# Replacements in a minibinder against a Spy/CpxP family chaperone

The surface covered by this binder was broad, mostly helical and crowded with lysine and arginine, with a few nonpolar side chains among the charges. It belonged to a Spy/CpxP family protein refolding chaperone from Marinagarivorans algicola, possibly a single domain of that protein. All structures and binding effects described here were predicted by computation, and none was measured.

Target sequence: MNMKQASAAFLATTALSFGLAGFTTQAIAKPYMDSHDKAHQCENRKAKKANKHLKRMTKQLNLTEQQVAAIKAIYEEDRIERTIIQSHSKRNGLMALDPGAPDYQEQVEAIAAKRAKAVESHILRRAQTMTKIHELLTPEQQVLASQHKARRLERLDR

Starting binder, 94 residues: SELTEEELDKLREEFYALEDDADERLDKVDDSDEDEVLDELLKFRDEKKEFFKKHFSDEMYELFLEYWEFRYGDGDLDDLFDFDFAEFLKEFLN

Predicted starting complex, target first:
């Protein structure tokens, strides 16, 4: 492994450090996984967690099989948006800019616009998901969902 | 400007262990006991924030908190498991 490839420029602003639990990956034989195997592992983990979340919701709301299938389809449409991650990245923040650059104000305005658009899209998409799920529920299930939500809001530290 | 594949693998495995431990704790909770479910979700929320605080510089952690507030600030804690660690690192640090 070549440890010299860590970029000094972004390491000054991206100080990721590993735990020093004395690991050398060469001393403990771990099966090597190529990029295809890592992508497959990531997809399997995401699928497992989504299924567990849906199973909890099914028990809490007494969902039918048809409702479960519909909610699963809605969640598969609604995924974490790369644009909101990118809009908050170091590269898209003020710390990446030089205040002395001739186009500094133009660059600041571009960052602000990109961030504002990403946040707006995220909020609107999540609201659509909430509405679609709500509309699938019976009135009795809607009451149960509202009670669970209210209980959670009372517990949240604000 | 880039983490080595070995460094990313170590971070990924460490985070997955954290995530799996939280998921296992949730499996032991009675799903009808909303308070116990919330206790475990809030604990995982805090553990996840501490993981990034430990591994990020102060500057990067402040940026992370801004992202976190927009992504998870609405209080839907089941979203904590809707997190692609590799995608996040790739896009956030880029």
């Amino acid at each position: 492994m070549n440890m010299k490839q860590a970029s000094a420029a972004f390491l000054a602003t991206t100080a990721l450090s590993f735990g020093l639990a004395g690991f050398t990956t060469q001393a403990i034989a771990k099966p090597y996984m190529d990029s295809h195997d890592k992508a497959h592992q990531c997809e399997n983990r995401k699928a497992k967690k989504a299924n567990k979340h849906l199973k909890r919701m099914t028990k809490q709301l007494n969902l039918t099989e048809q409702q479960v299938a519909a909610i699963k389809a809605i969640y598969e449409e609604d995924r974490i948006e790369r644009t909101i991650i990118q809009s908050h990245s170091k590269r898209n923040g003020l710390m990446a800019l030089d205040p002395g650059a001739p186009d500094y104000q133009e660059q600041v305005e571009a960052i602000a616009a990109k961030r504002a658009k990403a946040v707006e899209s995220h909020i609107l998409r999540r609201a659509q998901t909430m509405t679609k799920i709500h509309e699938l529920l019976t009135p009795e299930q809607q009451v149960l969902a509202s009670q669970h939500k209210a209980r959670r809001l009372e517990r949240l530290d604000r | 400007s880039e983490l080595t594949e070995e460094e990313l693998d170590k971070l990924r495995e460490e985070f997955y262990a954290l995530e799996d431990d939280a998921d296992e704790r949730l499996d032991k909770v009675d799903d009808s006991d909303e308070d116990e479910v919330l206790d475990e979700l809030l604990k995982f929320r805090d553990e996840k924030k501490e993981f990034f605080k430990k591994h990020f510089s102060d500057e990067m952690y402040e940026l992370f908190l801004e992202y976190w507030e927009f992504r998870y600030g609405d209080g839907d804690l089941d979203d904590l498991f809707d997190f692609d660690f590799a995608e996040f690192l790739k896009e956030f640090l880029n």

The binder's acidic first helix ran past target K38, R45, K49 and K52, while its second faced R152 and R155. Its third and fifth helices covered the target region around I84, I85 and H88, and its short fourth helix sat by H53 and R56. Each mutant was built from the current lead, initially the starting binder, and compared with it.

## E to N at position 91

E91, in the binder's fifth helix, lay against target R82, I85 and Q86 and hydrogen-bonded to Q86. Asparagine was expected to leave affinity about the same, so the starting binder stayed in place. The pose moved somewhat, but N91 kept those neighbors and the hydrogen bond, suggesting that a neutral polar group could do the job.

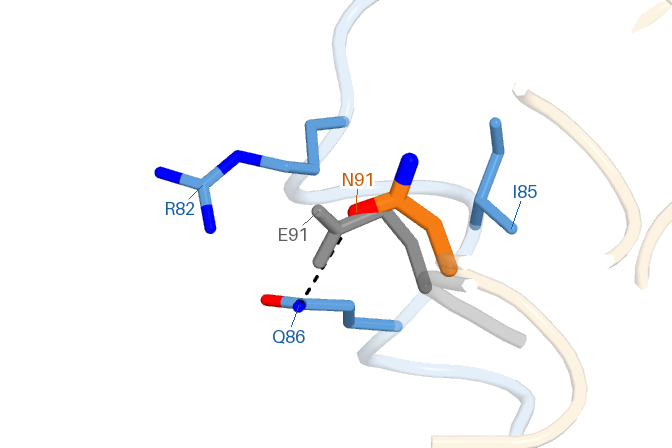
E to N at position 91 beside target R82, I85 and Q86, with the old side chain gray, the new one orange and target residues blue. Throughout, dashed lines are the polar contacts of just the one model drawn; only those that persist from model to model count as bonds in the text.

## E to I at position 34 and L to T at position 38

In the binder's second helix, E34 hydrogen-bonded to target Q60 and formed a salt bridge with R152, while L38 rested against R152 and R155. Together the replacements were expected to enhance affinity, and this mutant became the current lead.

I34 settled against target Q60 and H148, and T38 kept the leucine's partners. As the binder adjusted, its D35, L42 and L77 gained packing with target R155, L156 and R152, respectively. Closer packing may have outweighed the lost salt bridge, though neither replacement could be credited alone.

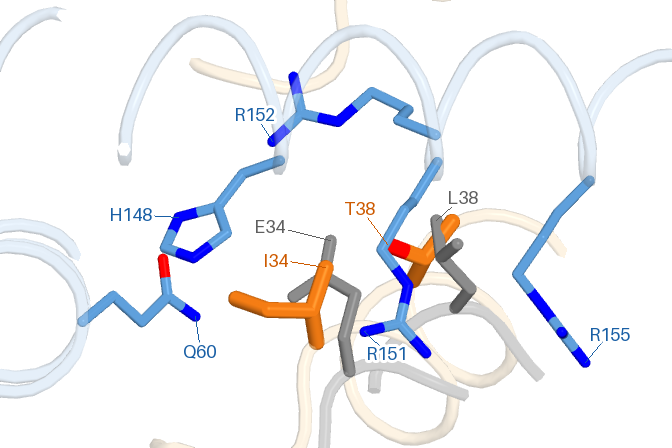
E to I at position 34 and L to T at position 38, with target Q60, H148, R152 and R155.

## I to L at position 34

The binder's new I34 touched target Q60 and H148. Its isomer leucine was expected to reduce affinity and was not kept. L34 reached H148 but not Q60, and the displaced binder also lost contacts with target I80, R82 and I85. Shape seemed to matter here, since isoleucine branches nearer the backbone than leucine does.

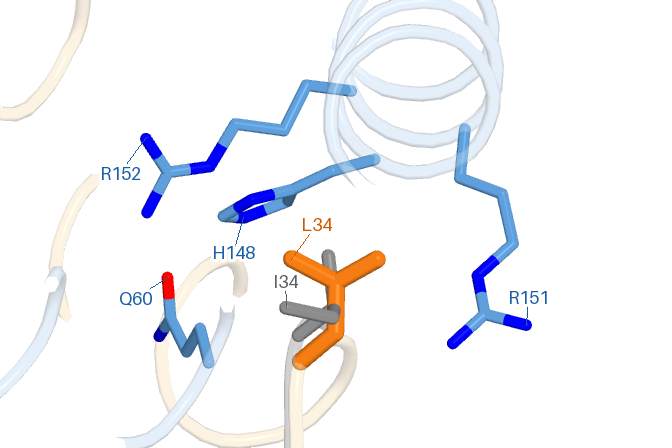
I to L at position 34, with target Q60, H148, R151 and R152.

## R to L at position 71 and D to W at position 82

R71, in the binder's third helix, leaned on target I80 and H122, while the loop residue D82 only grazed K46 and I80. Reduced affinity was expected for this pair, and it was dropped.

L71 met target V119 and H122 and made a backbone hydrogen bond with R126, while W82 lay against Y75. Meanwhile, binder D20 lost its salt bridge to target K49, and D23 lost packing with K49 and K52. The new nonpolar contacts may not have repaid that disturbance of the first helix.

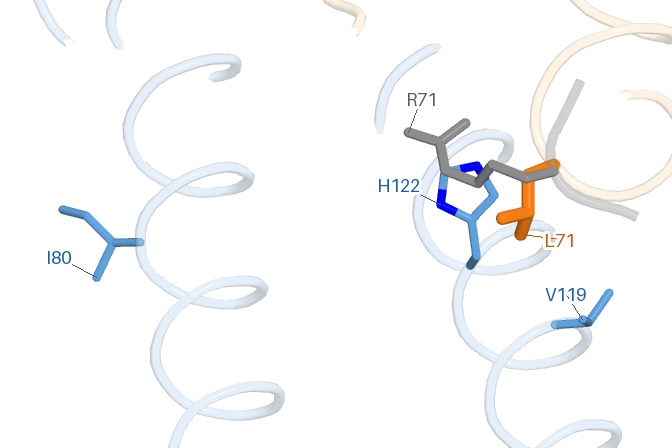
R to L at position 71, with target I80, V119 and H122.

## E to D at position 19 and R to Y at position 71

E19, in the binder's first helix, formed a salt bridge with target R45 and lay along K49, and R71 contacted I80 and H122. This mutant was expected to reduce affinity sharply and was discarded. The binder adopted a different pose, with D19 scarcely reaching R45 or K49 and Y71 resting on H122. Either the shorter acid or the bulky ring could have upset the fit.

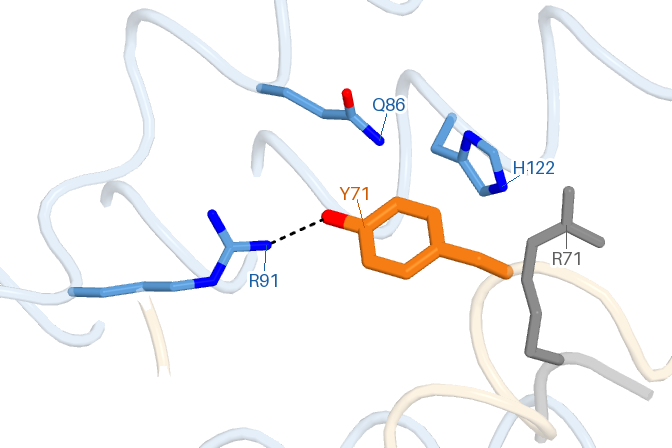
R to Y at position 71 with target Q86, R91 and H122, the old binder overlaid on the new pose.

## D to N at position 35 and F to G at position 70

D35, in the binder's second helix, paired with target R151 and R155. F70, in the third, nestled among I84, V119, H122 and I123. The double replacement was expected to reduce affinity, so the current lead stood.

N35 still touched target R155 but formed no salt bridges, and G70 hardly contacted anything. Other third-helix contacts with target I85 and K90 also disappeared. Losing the charge, losing the ring or introducing helix-weakening glycine could each have contributed.

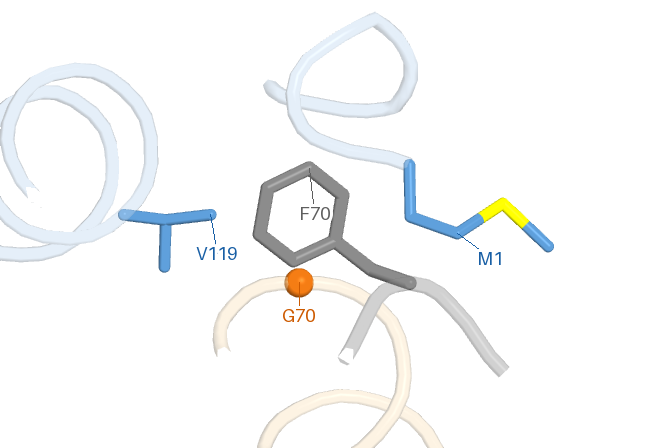
F to G at position 70 with target M1 and V119, the old binder overlaid on the new pose.

## D to Q at position 20

From the binder's first helix, D20 made salt bridges with target R45 and K49. Glutamine was expected to reduce affinity and was left behind. Q20 merely brushed K49, and binder E5 lost its salt bridge with target K38. A neutral amide was probably a poor substitute between these positive groups.

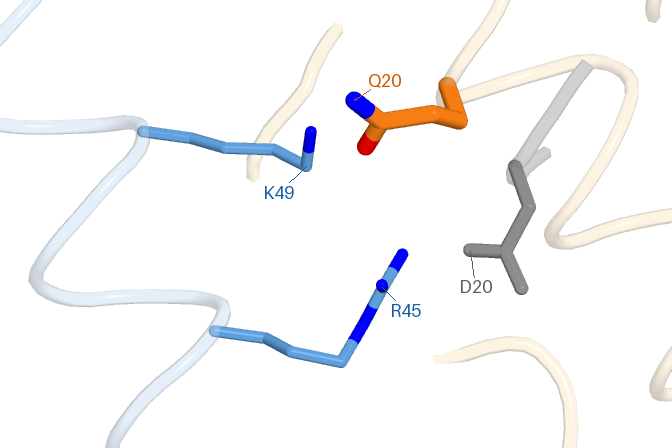
D to Q at position 20, with target R45 and K49.

## D to E at position 20 and F to L at position 92

Binder D20 bridged target R45 and K49, while F92, in the fifth helix, rested against H88 and S89. The expected effect was reduced affinity, and neither replacement was carried forward.

E20 preserved the salt bridges, but L92 found no lasting partner, and binder M60 and L63 came away from target K90. This pointed toward the missing aromatic ring, although a cost from the longer acid could not be excluded.

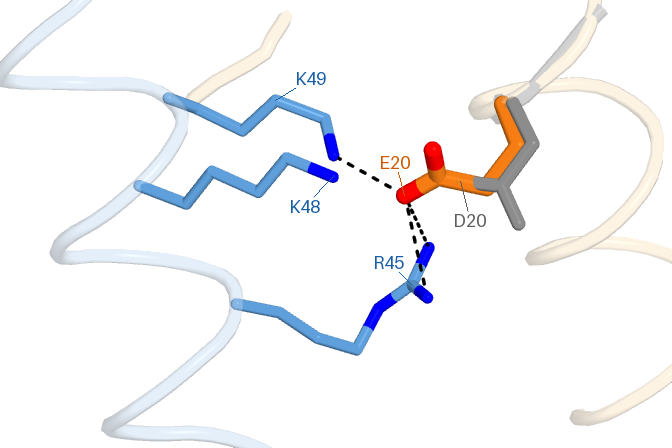
D to E at position 20 with target R45, K48 and K49, the old binder overlaid on the new pose.

## L to I at position 26

L26, in the binder's first helix, had only a glancing contact with target R56. Isoleucine was expected to reduce affinity, so leucine stayed. I26 actually packed against R56, so the contacts did not explain the result. Isoleucine's weaker preference for helices was one possible cause.

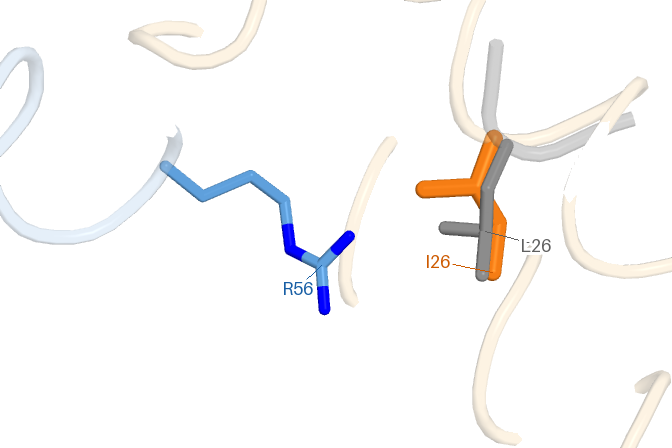
L to I at position 26, with target R56.

## R to E at position 71

This replacement reversed the charge of binder R71, the neighbor of target I80 and H122. Affinity was expected to fall, and the mutant was set aside. E71 only skimmed target Q86 and H122, and binder packing against R82, I85 and K90 was lost. Even on this positive target, an added acid apparently offered little without a partner in reach.

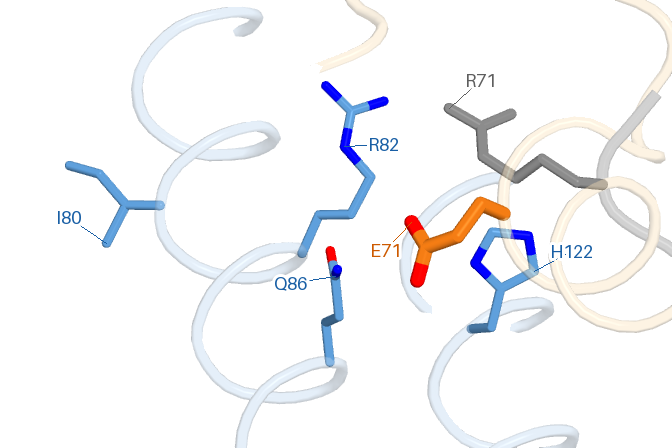
R to E at position 71, with target I80, R82, Q86 and H122.

## D to R at position 35

Binder D35 held salt bridges with target R151 and R155. Arginine in its place was expected to reduce affinity and was not adopted. R35 still lay against R155, but now brought positive charges together. Lost attraction was a likely cause, consistent with the earlier asparagine mutant, and repulsion probably added to it.

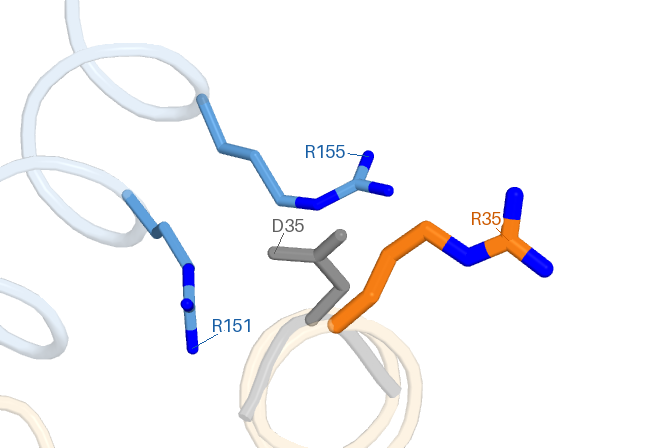
D to R at position 35, with target R151 and R155.

## R to V at position 71

Here a small branched side chain replaced binder R71, which had reached target I80 and H122. This mutant was expected to reduce affinity, leaving the current lead unchanged. V71 touched target I84 and made a backbone hydrogen bond with R126, while binder E91 lost its hold on R82 and Q86. Across the variants at position 71, arginine's long, flexible chain may have best suited the surrounding fit, but no single contact explained the preference.

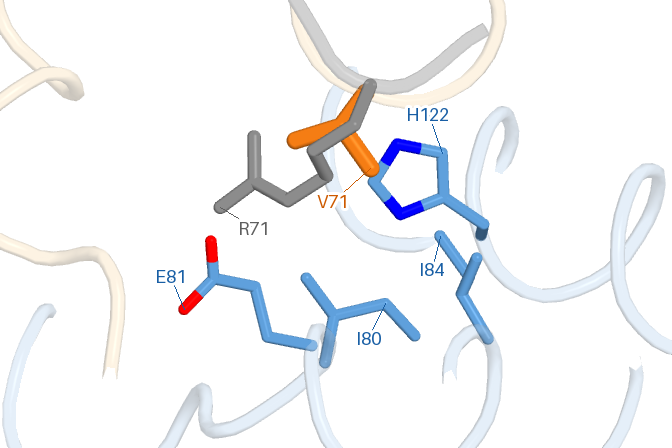
R to V at position 71, with target I80, E81, I84 and H122.

## D to L at position 84

D84, in the loop before the binder's fifth helix, touched target C42. A large reduction in affinity was expected with leucine, which was discarded. The binder took up a different pose in which L84 had no consistent target contact. Losing so modest a contact hardly explained the effect. Aspartate often stabilizes turns and helix starts, so its role may have been structural.

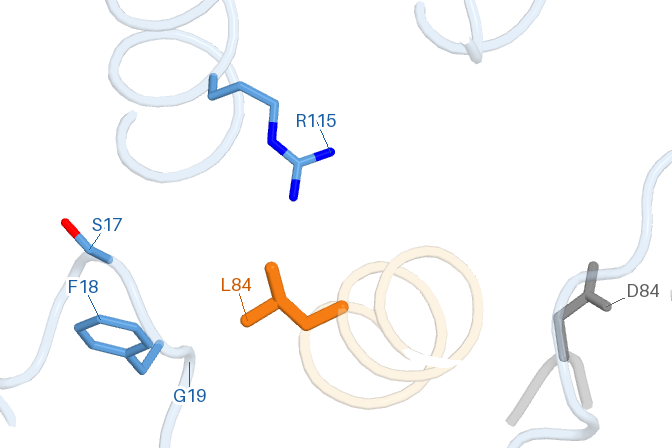
D to L at position 84 with target S17, F18, G19 and R115, the old binder overlaid on the new pose.

## L to R at position 42

L42, in the binder's second helix, lay against target R155 and L156. The replacement was expected to reduce affinity and went no further. R42 kept the L156 contact and hydrogen-bonded to the backbone of R155, but the binder's third helix lost packing with target I85 and K90. Extra positive charge in this basic region may have nudged the binder out of place.

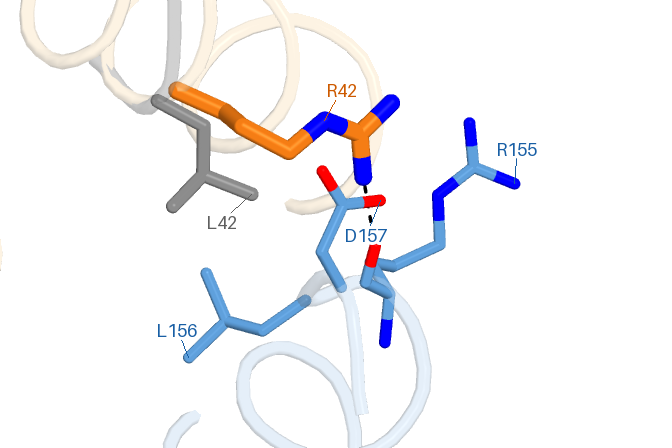
L to R at position 42, with target R155, L156 and D157.

## E to Q at position 91

In the current lead, binder E91 touched target R82, I85 and Q86, with a salt bridge to R82 and a hydrogen bond to Q86. Glutamine was expected to make little difference to affinity, and glutamate was retained. Q91 gave up R82 but kept I85 and the Q86 hydrogen bond. As with asparagine, the charge appeared dispensable.

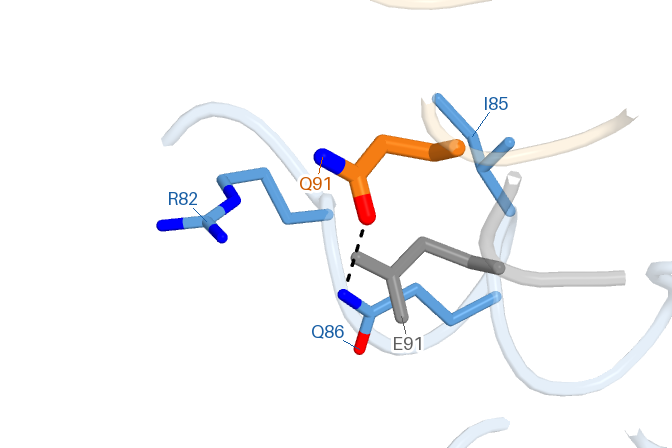
E to Q at position 91, with target R82, I85 and Q86.

## D to S at position 76 and L to S at position 77

The binder's loop residue D76 formed a salt bridge with target R126, and L77, in the fourth helix, rested on R152. The two serines were expected to reduce affinity and were not kept. Each remained only faintly in touch with the old partner, and binder D20 and D23 lost their salt bridges with target K49. Serine was probably too small to supply the former contacts, though the two effects could not be separated.

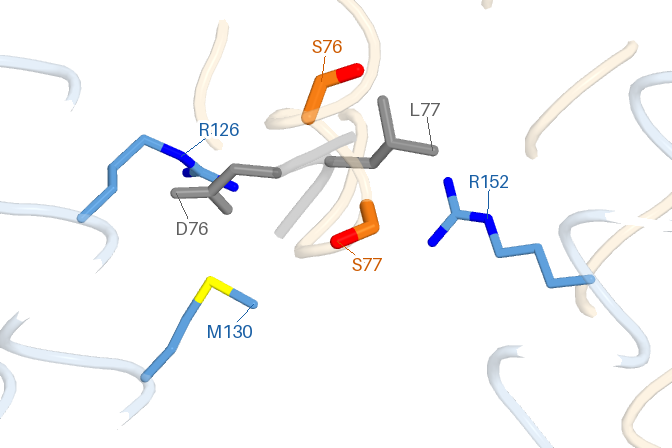
D to S at position 76 and L to S at position 77, with target R126, M130 and R152.

## D to E at position 78

D78, in the binder's fourth helix, sat against target H53 and formed a salt bridge with R152. Lengthening it was expected to enhance affinity, and this mutant became the current lead.

E78 kept H53 and paired with target R56, while binder D76 switched from R126 to R152. The extra methylene may have let the two acids engage these arginines more comfortably, and glutamate also suits helices better. The gain came despite binder L42 losing contact with target R155 and L156.

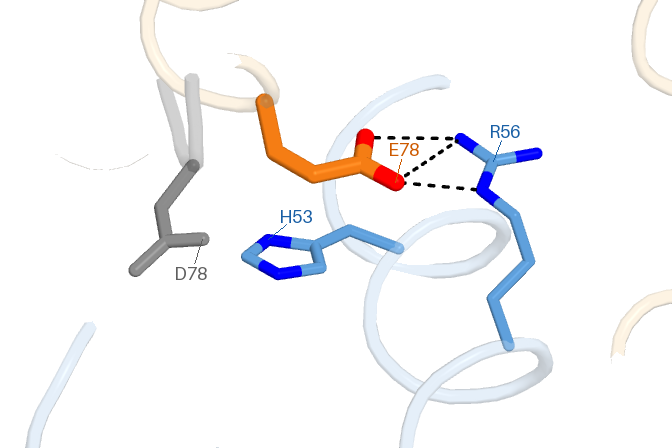
D to E at position 78 with target H53 and R56, the old binder overlaid on the new pose.

## F to L at position 70

Binder F70 now rested against target H88 and V119. Leucine was expected to reduce affinity, so phenylalanine remained. L70 kept only V119, while binder Y67 lost target I84 and H88, and L63 lost K90. Together with the glycine mutant, this suggested that a broad ring helped seat the third helix.

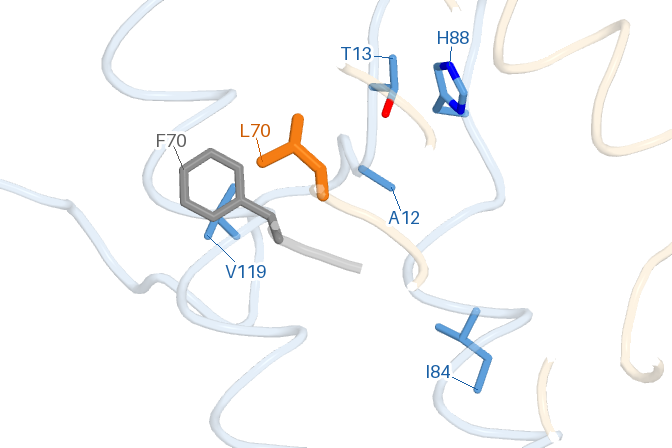
F to L at position 70, with target A12, T13, I84, H88 and V119.

## The best design and what the target favored

The best design carried E to I at position 34, L to T at position 38 and D to E at position 78. Its interface was confidently modelled, and it was expected to have much higher affinity than the starting binder.

Final sequence: SELTEEELDKLREEFYALEDDADERLDKVDDSDIDEVTDELLKFRDEKKEFFKKHFSDEMYELFLEYWEFRYGDGDLEDLFDFDFAEFLKEFLN

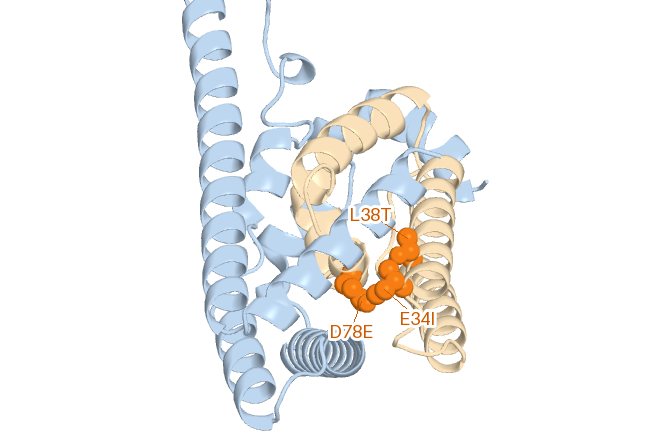
The whole final complex, with the target pale blue, the binder pale orange and side chains that differ from the start as orange spheres.

The predictions favored acids placed within reach of particular target charges: binder D20 against R45 and K49, D35 against R151 and R155, and E78 against R56. Binder E19, D23 and D76 extended that network, although none was tested alone.

They also favored well-shaped packing, with binder I34 against target Q60 and H148, accompanied by T38 beside R152 and R155, and aromatic F70 against H88 and V119. Binder F92 and L77 probably helped as well. L26, R71 and D84 were best left alone for less obvious reasons, whereas position 91 accepted an acid or an amide that could hydrogen-bond to target Q86.

The predictions disfavored neutralizing the acid at binder position 20, placing arginine at 35 or 42, shrinking the ring at 70 and, especially, putting leucine at 84.